A tryptophan near the beginning of a helix was the most distinctive residue at the binding site of this target, a plasmid stabilization system protein from Opitutae. The binder was a nanobody, and both chains are numbered sequentially rather than by an antibody scheme.

Target sequence: MKKAVKIVPWVVSDDLQAIYDYHRCFSAEKAERILEEFDRIVALIELNPSLFHERDAGWRVYPFESGTYLLYYRELETMWLVAGVFHARRHPHWIRNLLGQRR

Starting nanobody: EVQLVESGGGLVQPGGSLRLSCAASGFRLKYALMSWVRQAPGKGLEWVSYILGYEDDTNYADSVKGRFTISRDNSKNTLYLQMNSLRAEDTASYYCARFRSRSDTYDVWGQGTLVTVSS

Here is the predicted structure of the unmutated complex.
């Protein structure tokens, strides 16, 4: 049975919202394109969730916006979970700590 | 530039219905965690309902559960609150607000719309 993709609420309310708010100050078009790309990535994961290899402790990483942002997702017992979207220059320790709090 | 504008409030008799609207600009409701919050005259703020971004999961305060329905129309970037079986205790100014989990607070508020339930 195909597992559903679920998005942790903080991904949209915090991660994406902060990215959108930042970019809209400079380009409303770019801010909108980032949201559209997020939608396409979620759809891609729904079609082929194993496309990216596990990178660290069961997390898979999808780069988007030309690698500026990294989407983190993983397989759980009943679903695929999208748990974070972070700037690629964030320190890996910070990212791992935050993802641990979301799981 | 980010704005929320509520409308649809008014005077209604007990047992009546109203539908509130909240028009958003400067961001997309599809990705936002949105709430309705109300303030009765002379009282503090009371959370009413939320809807999660993207997945449309909803939740309600016990006082309104079964009577109120939160929804949104992403193509119109508008949030709604359908209020049925209204009671005098529902009299309040109703606000829509955008929630930020990281700060555990609402960072954008509308100006509110007044609902008065009275015979």
């Amino acid at each position: 049975m195909k597992k559903a993709v679920k998005i942790v609420p903080w991904v949209v309310s915090d991660d994406l919202q902060a990215i959108y708010d930042y970019h809209r100050c400079f380009s409303a078009e770019k801010a909108e394109r980032i949201l559209e790309e997020f939608d396409r990535i979620v759809a891609l994961i729904e079609l082929n969730p194993s496309l990216f290899h596990e990178r660290d402790a069961g997390w898979r990483v999808y780069p988007f916006e030309s690698g500026t942002y990294l989407l983190y997702y993983r397989e759980l017992e009943t679903m695929w979970l999208v748990a974070g979207v972070f700037h690629a220059r964030r320190h890996p320790h910070w990212i791992r700590n935050l993802l641990g709090q979301r799981r | 530039e980010v704005q929320l504008v509520e409308s649809g409030g008014g005077l209604v008799q007990p047992g009546g219905s109203l539908r509130l609207s909240c028009a958003a600009s400067g961001f997309r409701l599809k990705y936002a965690l949105m709430s309705w919050v109300r303030q009765a005259p002379g009282k503090g703020l009371e959370w009413v309902s939320y809807i999660l971004g993207y997945e449309d999961d909803t939740n309600y305060a016990d006082s309104v559960k079964g009577r109120f329905t939160i929804s949104r129309d992403n193509s119109k970037n508008t949030l709604y609150l359908q209020m049925n079986s209204l009671r005098a205790e529902d009299t309040a100014s109703y606000y829509c607000a955008r929630f930020r989990s990281r700060s555990d607070t609402y960072d954008v508020w509308g100006q509110g719309t007044l609902v008065t339930v009275s015979s």

All structures and all gains or losses in binding came from computation, and none was checked by experiment.

The tryptophan, Trp10, shared its helix with target Ser13, Asp14, Gln17 and Asp21, which faced the nanobody's CDR3 loop. CDR1 reached a second helix bearing Glu32, Leu35 and Asp39, while CDR2 lay between that helix and a strand carrying Lys6 and Ile7. Each mutant was built from and compared with the best design so far, called the incumbent.

## Position 55

Isoleucine in place of Glu55 in CDR2 was predicted to be harmful. The glutamate had formed a salt bridge with target Lys6 and a hydrogen bond to the backbone of target Ile7. A hydrocarbon side chain can do neither, which probably explains the loss, although the mutant could not be placed reliably on the target.

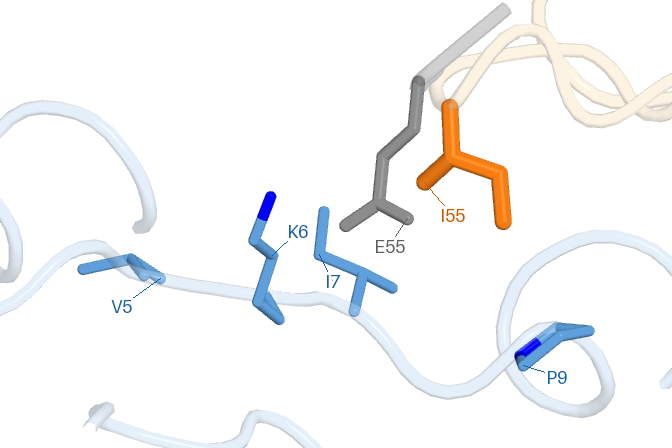
Isoleucine in place of Glu55 beside target Lys6 and Ile7, with the old side chain gray, the new one orange and target residues blue. Here and below, any dashes link polar atoms that lie close in one sampled model; some don't hold up in repeat predictions, and the text doesn't count them.

## Positions 28 and 100

With glycine in place of Arg28 in CDR1 and tyrosine in place of Arg100 in CDR3, predicted binding was greatly reduced. Arg28 had rested against target Glu32 and Leu35, while Arg100 had paired with target Asp21 and hydrogen-bonded to the Ser13 backbone. Two positive charges left an acidic site together, and no dependable model emerged to apportion the damage.

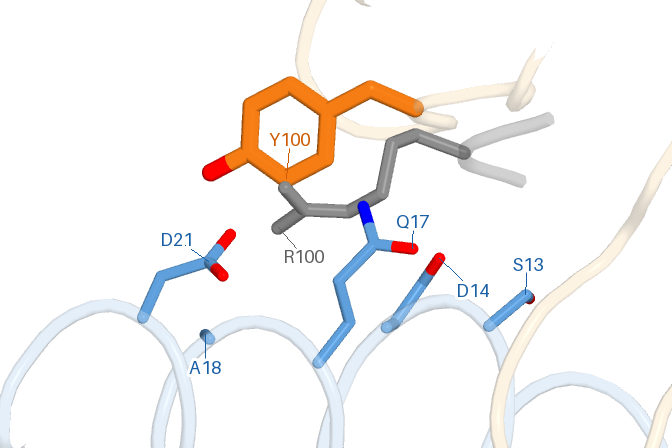
Tyrosine in place of Arg100, near target Ser13, Gln17 and Asp21.

## Positions 30, 31 and 98

Asparagine in place of Lys30, tryptophan in place of Tyr31 and alanine in place of Arg98 were together predicted to destabilize the complex severely. In CDR1, Lys30 and Tyr31 had both engaged target Asp39; in CDR3, Arg98 had engaged target Gln17 and Asp21. The mutant's orientation was uncertain, and either lost charges or the bulkier ring could have been responsible.

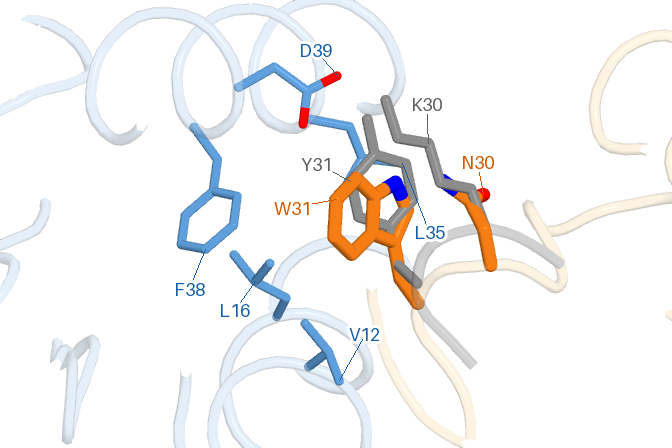
Tryptophan in place of Tyr31 and asparagine in place of Lys30, laid onto the incumbent's pose near target Leu35 and Asp39.

## Positions 27, 32 and 98

A mutant with threonine in place of both Phe27 and Ala32, and glycine in place of Arg98, was predicted to bind far worse. In CDR1, Phe27 had leaned on target Tyr20, and Ala32 had only grazed target Gln17. Again the model was unreliable, and again the arginine that paired with target Asp21 was missing, making it a suspect, though not the only one.

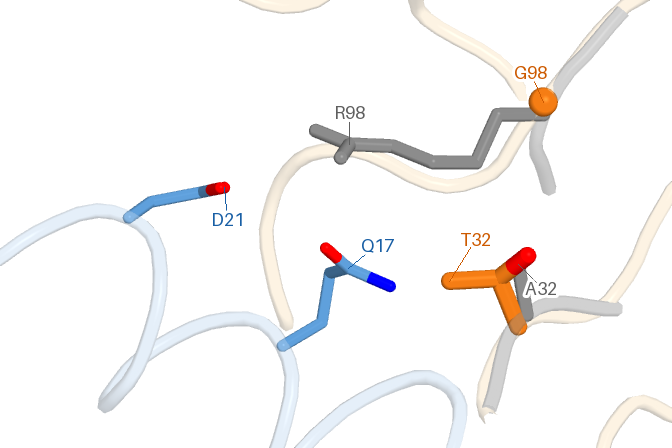
Glycine in place of Arg98 and threonine in place of Ala32, overlaid on the incumbent's pose beside target Gln17 and Asp21.

## Position 31

Serine in place of Tyr31 was predicted to be highly deleterious, and left no credible binding pose. The tyrosine had lain against target Val12 and Leu35 while hydrogen-bonding to Asp39. Serine also has a hydroxyl, but presumably lacked both the reach to deliver it and the bulk to cover those nonpolar residues.

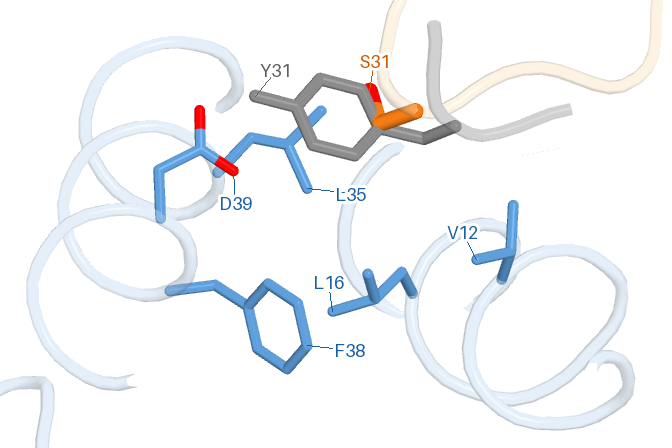
Serine in place of Tyr31, among target Val12, Leu35 and Asp39.

## Positions 33 and 101

Isoleucine in place of Leu33 in CDR1, with histidine in place of Ser101 in CDR3, was predicted to stabilize the complex greatly. Leu33 had merely brushed target Ser13, whereas isoleucine packed against both Ser13 and Trp10. Histidine gave up the serine's hydrogen bond to Ser13 but kept contact with Trp10 and a backbone hydrogen bond to target Asp14. Binder Tyr31 also gained a backbone-to-backbone hydrogen bond with Ser13.

Fuller enclosure of the tryptophan was a plausible cause, though neither substitution could be credited alone. This mutant became the incumbent.

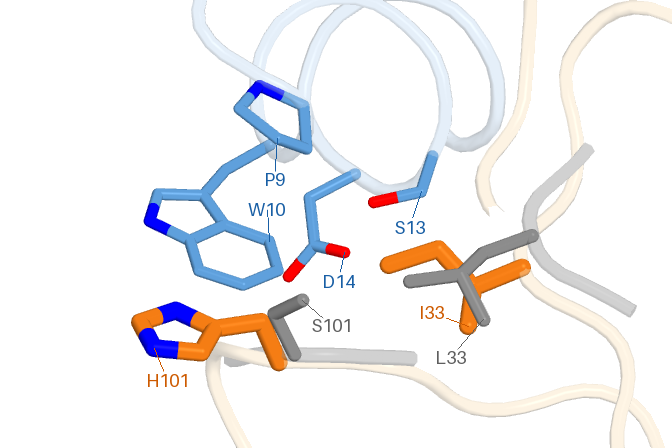
Histidine in place of Ser101 and isoleucine in place of Leu33, around target Trp10 and Ser13.

## Position 101

Predicted binding was reduced by phenylalanine in place of His101. The new ring made the same contacts with target Trp10 and Asp14. Elsewhere, binder Arg102 gained contact with target Leu98, but binder Ile33 lost its packing against Trp10. The larger, nonpolar ring may have disturbed the fit around the tryptophan, so histidine stayed.

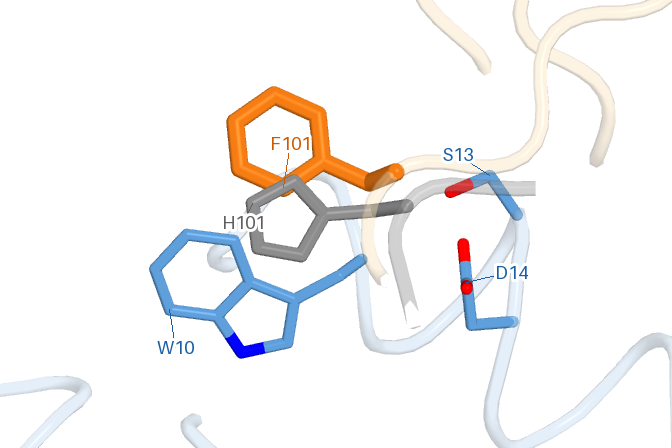
Phenylalanine in place of His101, next to target Trp10 and Asp14.

## Positions 32 and 33

Serine in place of both Ala32 and Ile33 was predicted to be harmful. Ser32 added a hydrogen bond to target Gln17, but Ser33 no longer packed against target Trp10, and binder Arg100 switched its salt bridge from Asp21 to Asp14. The new polar contact seemingly did not repay the lost nonpolar one.

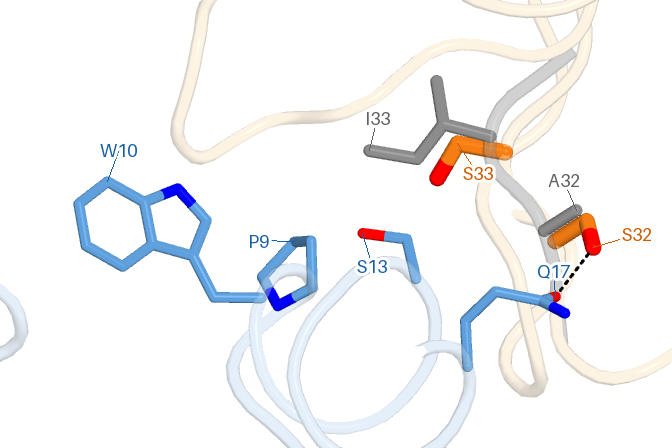
Serines in place of Ile33 and Ala32, near target Trp10, Ser13 and Gln17.

## Positions 56, 99 and 100

Predicted binding was improved by glycine in place of Asp56 in CDR2 combined with tyrosine in place of both Phe99 and Arg100 in CDR3. Position 56 had no lasting target contact before or after, and Tyr99 only skimmed target Trp10 and Ser13. Tyr100 traded the arginine's Gln17 contact and Asp21 salt bridge for packing against target Asp14.

These contacts did not clearly explain the gain, but all three substitutions were carried forward. Tyrosine at 100 was evidently acceptable here, which cast suspicion on the removal of binder Arg28 in the earlier double mutant.

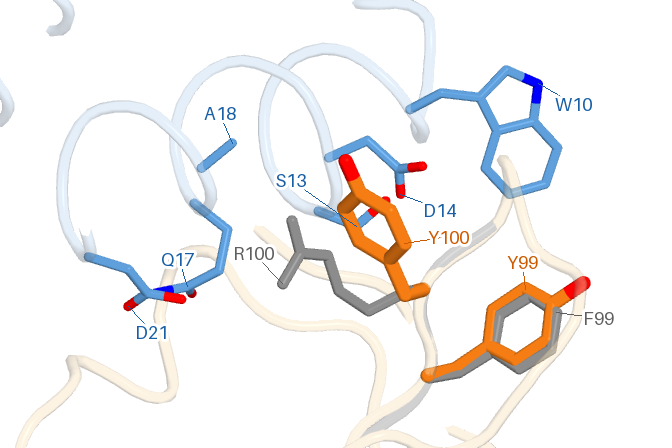
Tyrosines in place of Arg100 and Phe99, alongside target Trp10, Asp14 and Asp21.

## Positions 28, 53 and 102

Isoleucine in place of Arg28, tyrosine in place of Gly53 and aspartate in place of Arg102 were jointly predicted to be very harmful. Arg28 had by now formed a salt bridge with target Glu32, and Gly53 in CDR2 had just touched target Val12. Binder Arg102, in CDR3, had paired with target Asp15. Without a trustworthy model, lost charge pairs and crowding at position 53 could not be told apart.

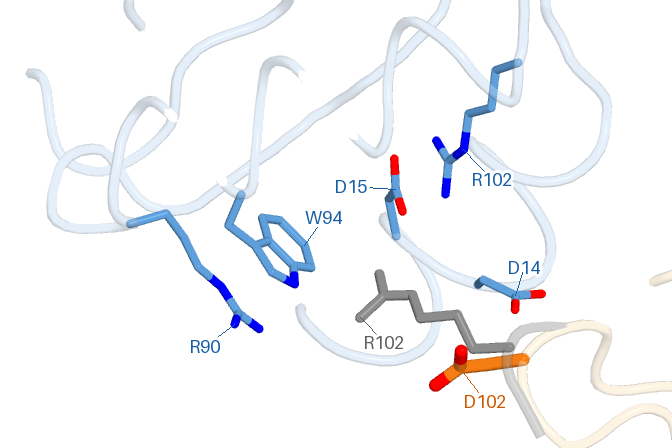
Aspartate in place of binder Arg102, near target Asp14, Asp15 and Trp94.

## Positions 52, 54 and 98

The mutant carrying arginine in place of both Leu52 and Tyr54, plus serine in place of Arg98, was predicted to bind much worse. In CDR2, Leu52 had covered target Pro9, while Tyr54 had nestled against target Ile7, Val12 and Phe38 and hydrogen-bonded to Asp39. No pose was convincing. Charged side chains probably suited this greasy patch poorly, but the removal of Arg98 confounded that reading.

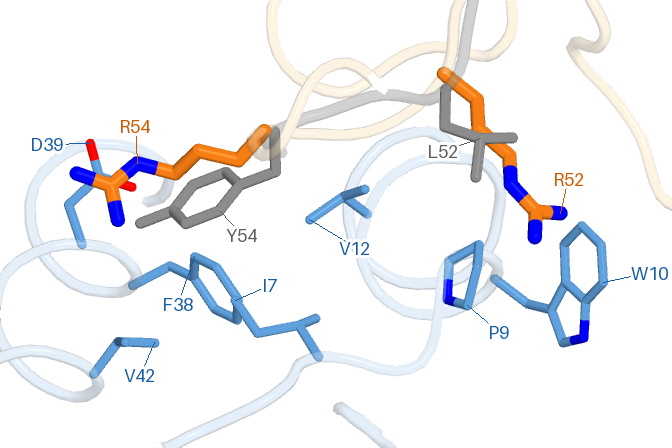
Arginines in place of Tyr54 and Leu52, superposed on the incumbent's pose by target Ile7, Pro9, Val12 and Phe38.

## Position 102

Glutamate in place of binder Arg102 was predicted to be neutral, and the incumbent stood. The arginine had paired with target Asp15 and touched Trp94, but also lay near the target's own Arg90 and Arg102. Glutamate shed these contacts and met the like charge of target Asp14, while the backbone hydrogen bond to Asp14 survived. In such mixed surroundings, attraction and repulsion may have roughly cancelled.

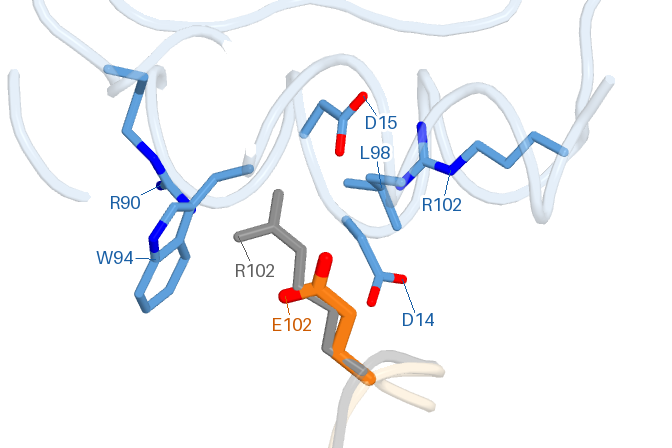
Glutamate in place of binder Arg102, amid target Asp14, Asp15, Arg90 and Arg102.

## Positions 26, 31 and 100

Serine in place of Gly26, with valine in place of both Tyr31 and Tyr100, was predicted to destabilize the complex. Position 26, in CDR1, remained peripheral. Val31 still met target Val12 and Leu35 but lost Leu16 and Asp39, and Val100 scarcely reached target Asp14. Binder Arg28 also lost its salt bridge with Glu32. The valines were probably too short, though the individual costs were unknown.

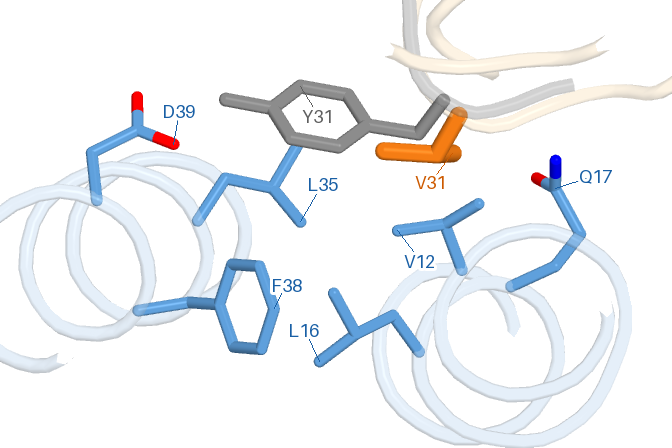
Valine in place of Tyr31, facing target Val12, Leu16, Leu35 and Asp39.

## Position 33

Phenylalanine in place of Ile33 was predicted to be beneficial. Isoleucine had packed against target Trp10 and Ser13, and phenylalanine kept only Trp10. A broad aromatic face may suit the tryptophan better than a branched chain does, so the quality of a contact can matter more than the number of partners. This mutant took over as the incumbent.

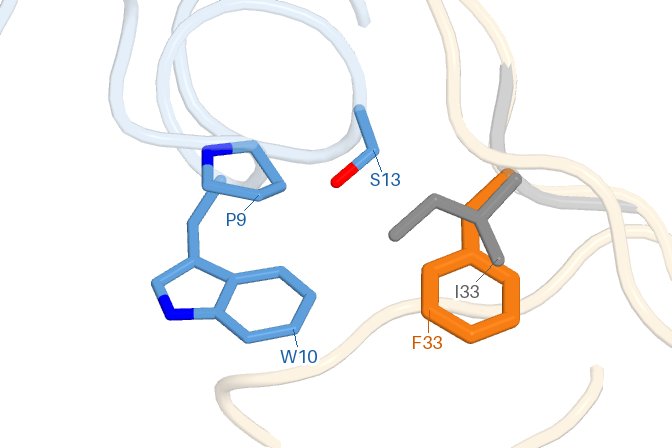
Phenylalanine in place of Ile33, beside target Trp10 and Ser13.

## Position 102 revisited

With phenylalanine in place of binder Arg102, predicted binding was essentially unchanged. The salt bridge to target Asp15 vanished along with the nearby like charges, while Trp94 packing and the backbone hydrogen bond to Asp14 remained. As with glutamate, the backbone seemed to matter more than the side chain. Arginine was retained.

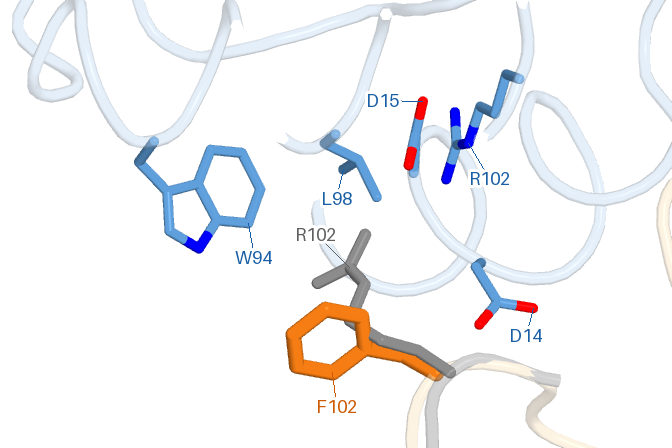
Phenylalanine in place of binder Arg102, near target Asp14 and Trp94.

## Positions 28 and 31

Isoleucine in place of Arg28 and phenylalanine in place of Tyr31 were together predicted to be strongly deleterious. The mutant lacked the charge that had paired with target Glu32 and the hydroxyl that had bonded to target Asp39, and it could not be positioned with confidence. Nonpolar bulk apparently could not replace these polar groups, though their shares were unresolved.

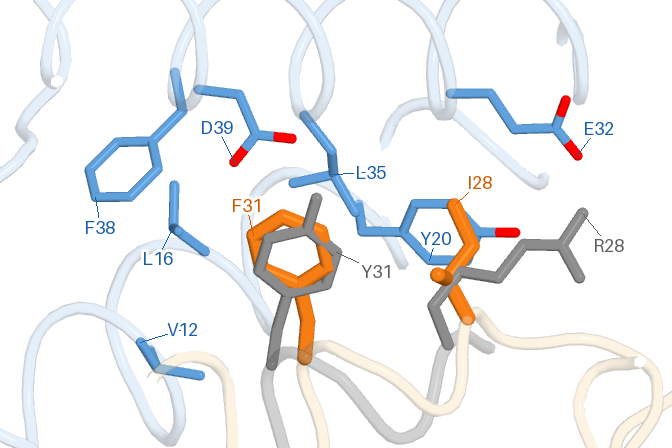
Phenylalanine in place of Tyr31 and isoleucine in place of Arg28, by target Glu32, Leu35 and Asp39.

## Position 53

Arginine in place of Gly53 was predicted to destabilize the complex severely, leaving its geometry uncertain. Glycine had made only glancing contact with target Val12. A large side chain may not have fitted there, or the loop may have needed glycine's backbone freedom; either would also fit the earlier mutant containing Tyr53.

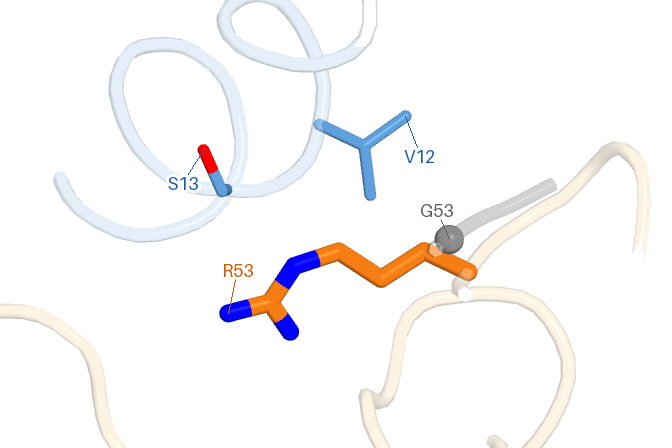
Arginine in place of Gly53, close to target Val12 and Ser13.

## What the target wanted

The best design carried Phe33, Gly56, Tyr99, Tyr100 and His101. It was predicted to bind far better than the starting nanobody, with a confidently modelled interface.

Final nanobody: EVQLVESGGGLVQPGGSLRLSCAASGFRLKYAFMSWVRQAPGKGLEWVSYILGYEGDTNYADSVKGRFTISRDNSKNTLYLQMNSLRAEDTASYYCARYYHRSDTYDVWGQGTLVTVSS

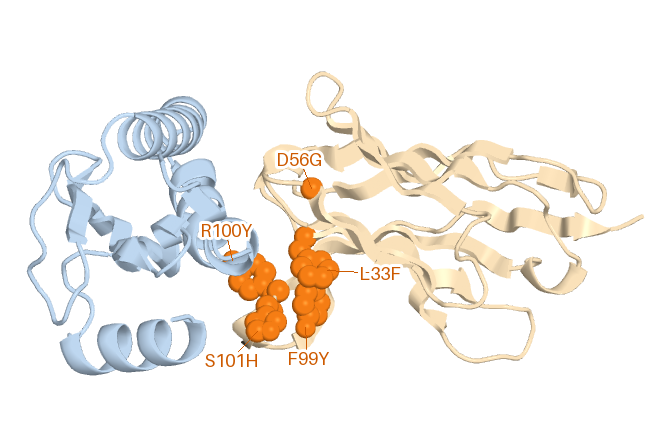
The final complex, with the target pale blue, the binder pale orange and side chains that differ from the start as orange spheres.

The predictions favored enclosing target Trp10 with phenylalanine at binder position 33 and histidine at 101. They favored tyrosine at 31, covering nonpolar target residues while hydrogen-bonding to Asp39, and glutamate at 55, facing target Lys6 and the Ile7 backbone. Evidence from combined substitutions alone also supported binder Tyr54 and Leu52 on the nonpolar patch, Tyr100 along the first helix, and Arg28, Lys30 and Arg98 opposite target Glu32, Asp39 and Asp21, respectively.

Binder position 102 accepted positive, negative or aromatic side chains. The changes to avoid, according to the predictions, were shrinking Tyr31, putting bulk at Gly53, replacing His101 with phenylalanine, making Glu55 nonpolar and, less certainly, removing Arg28 or Arg98.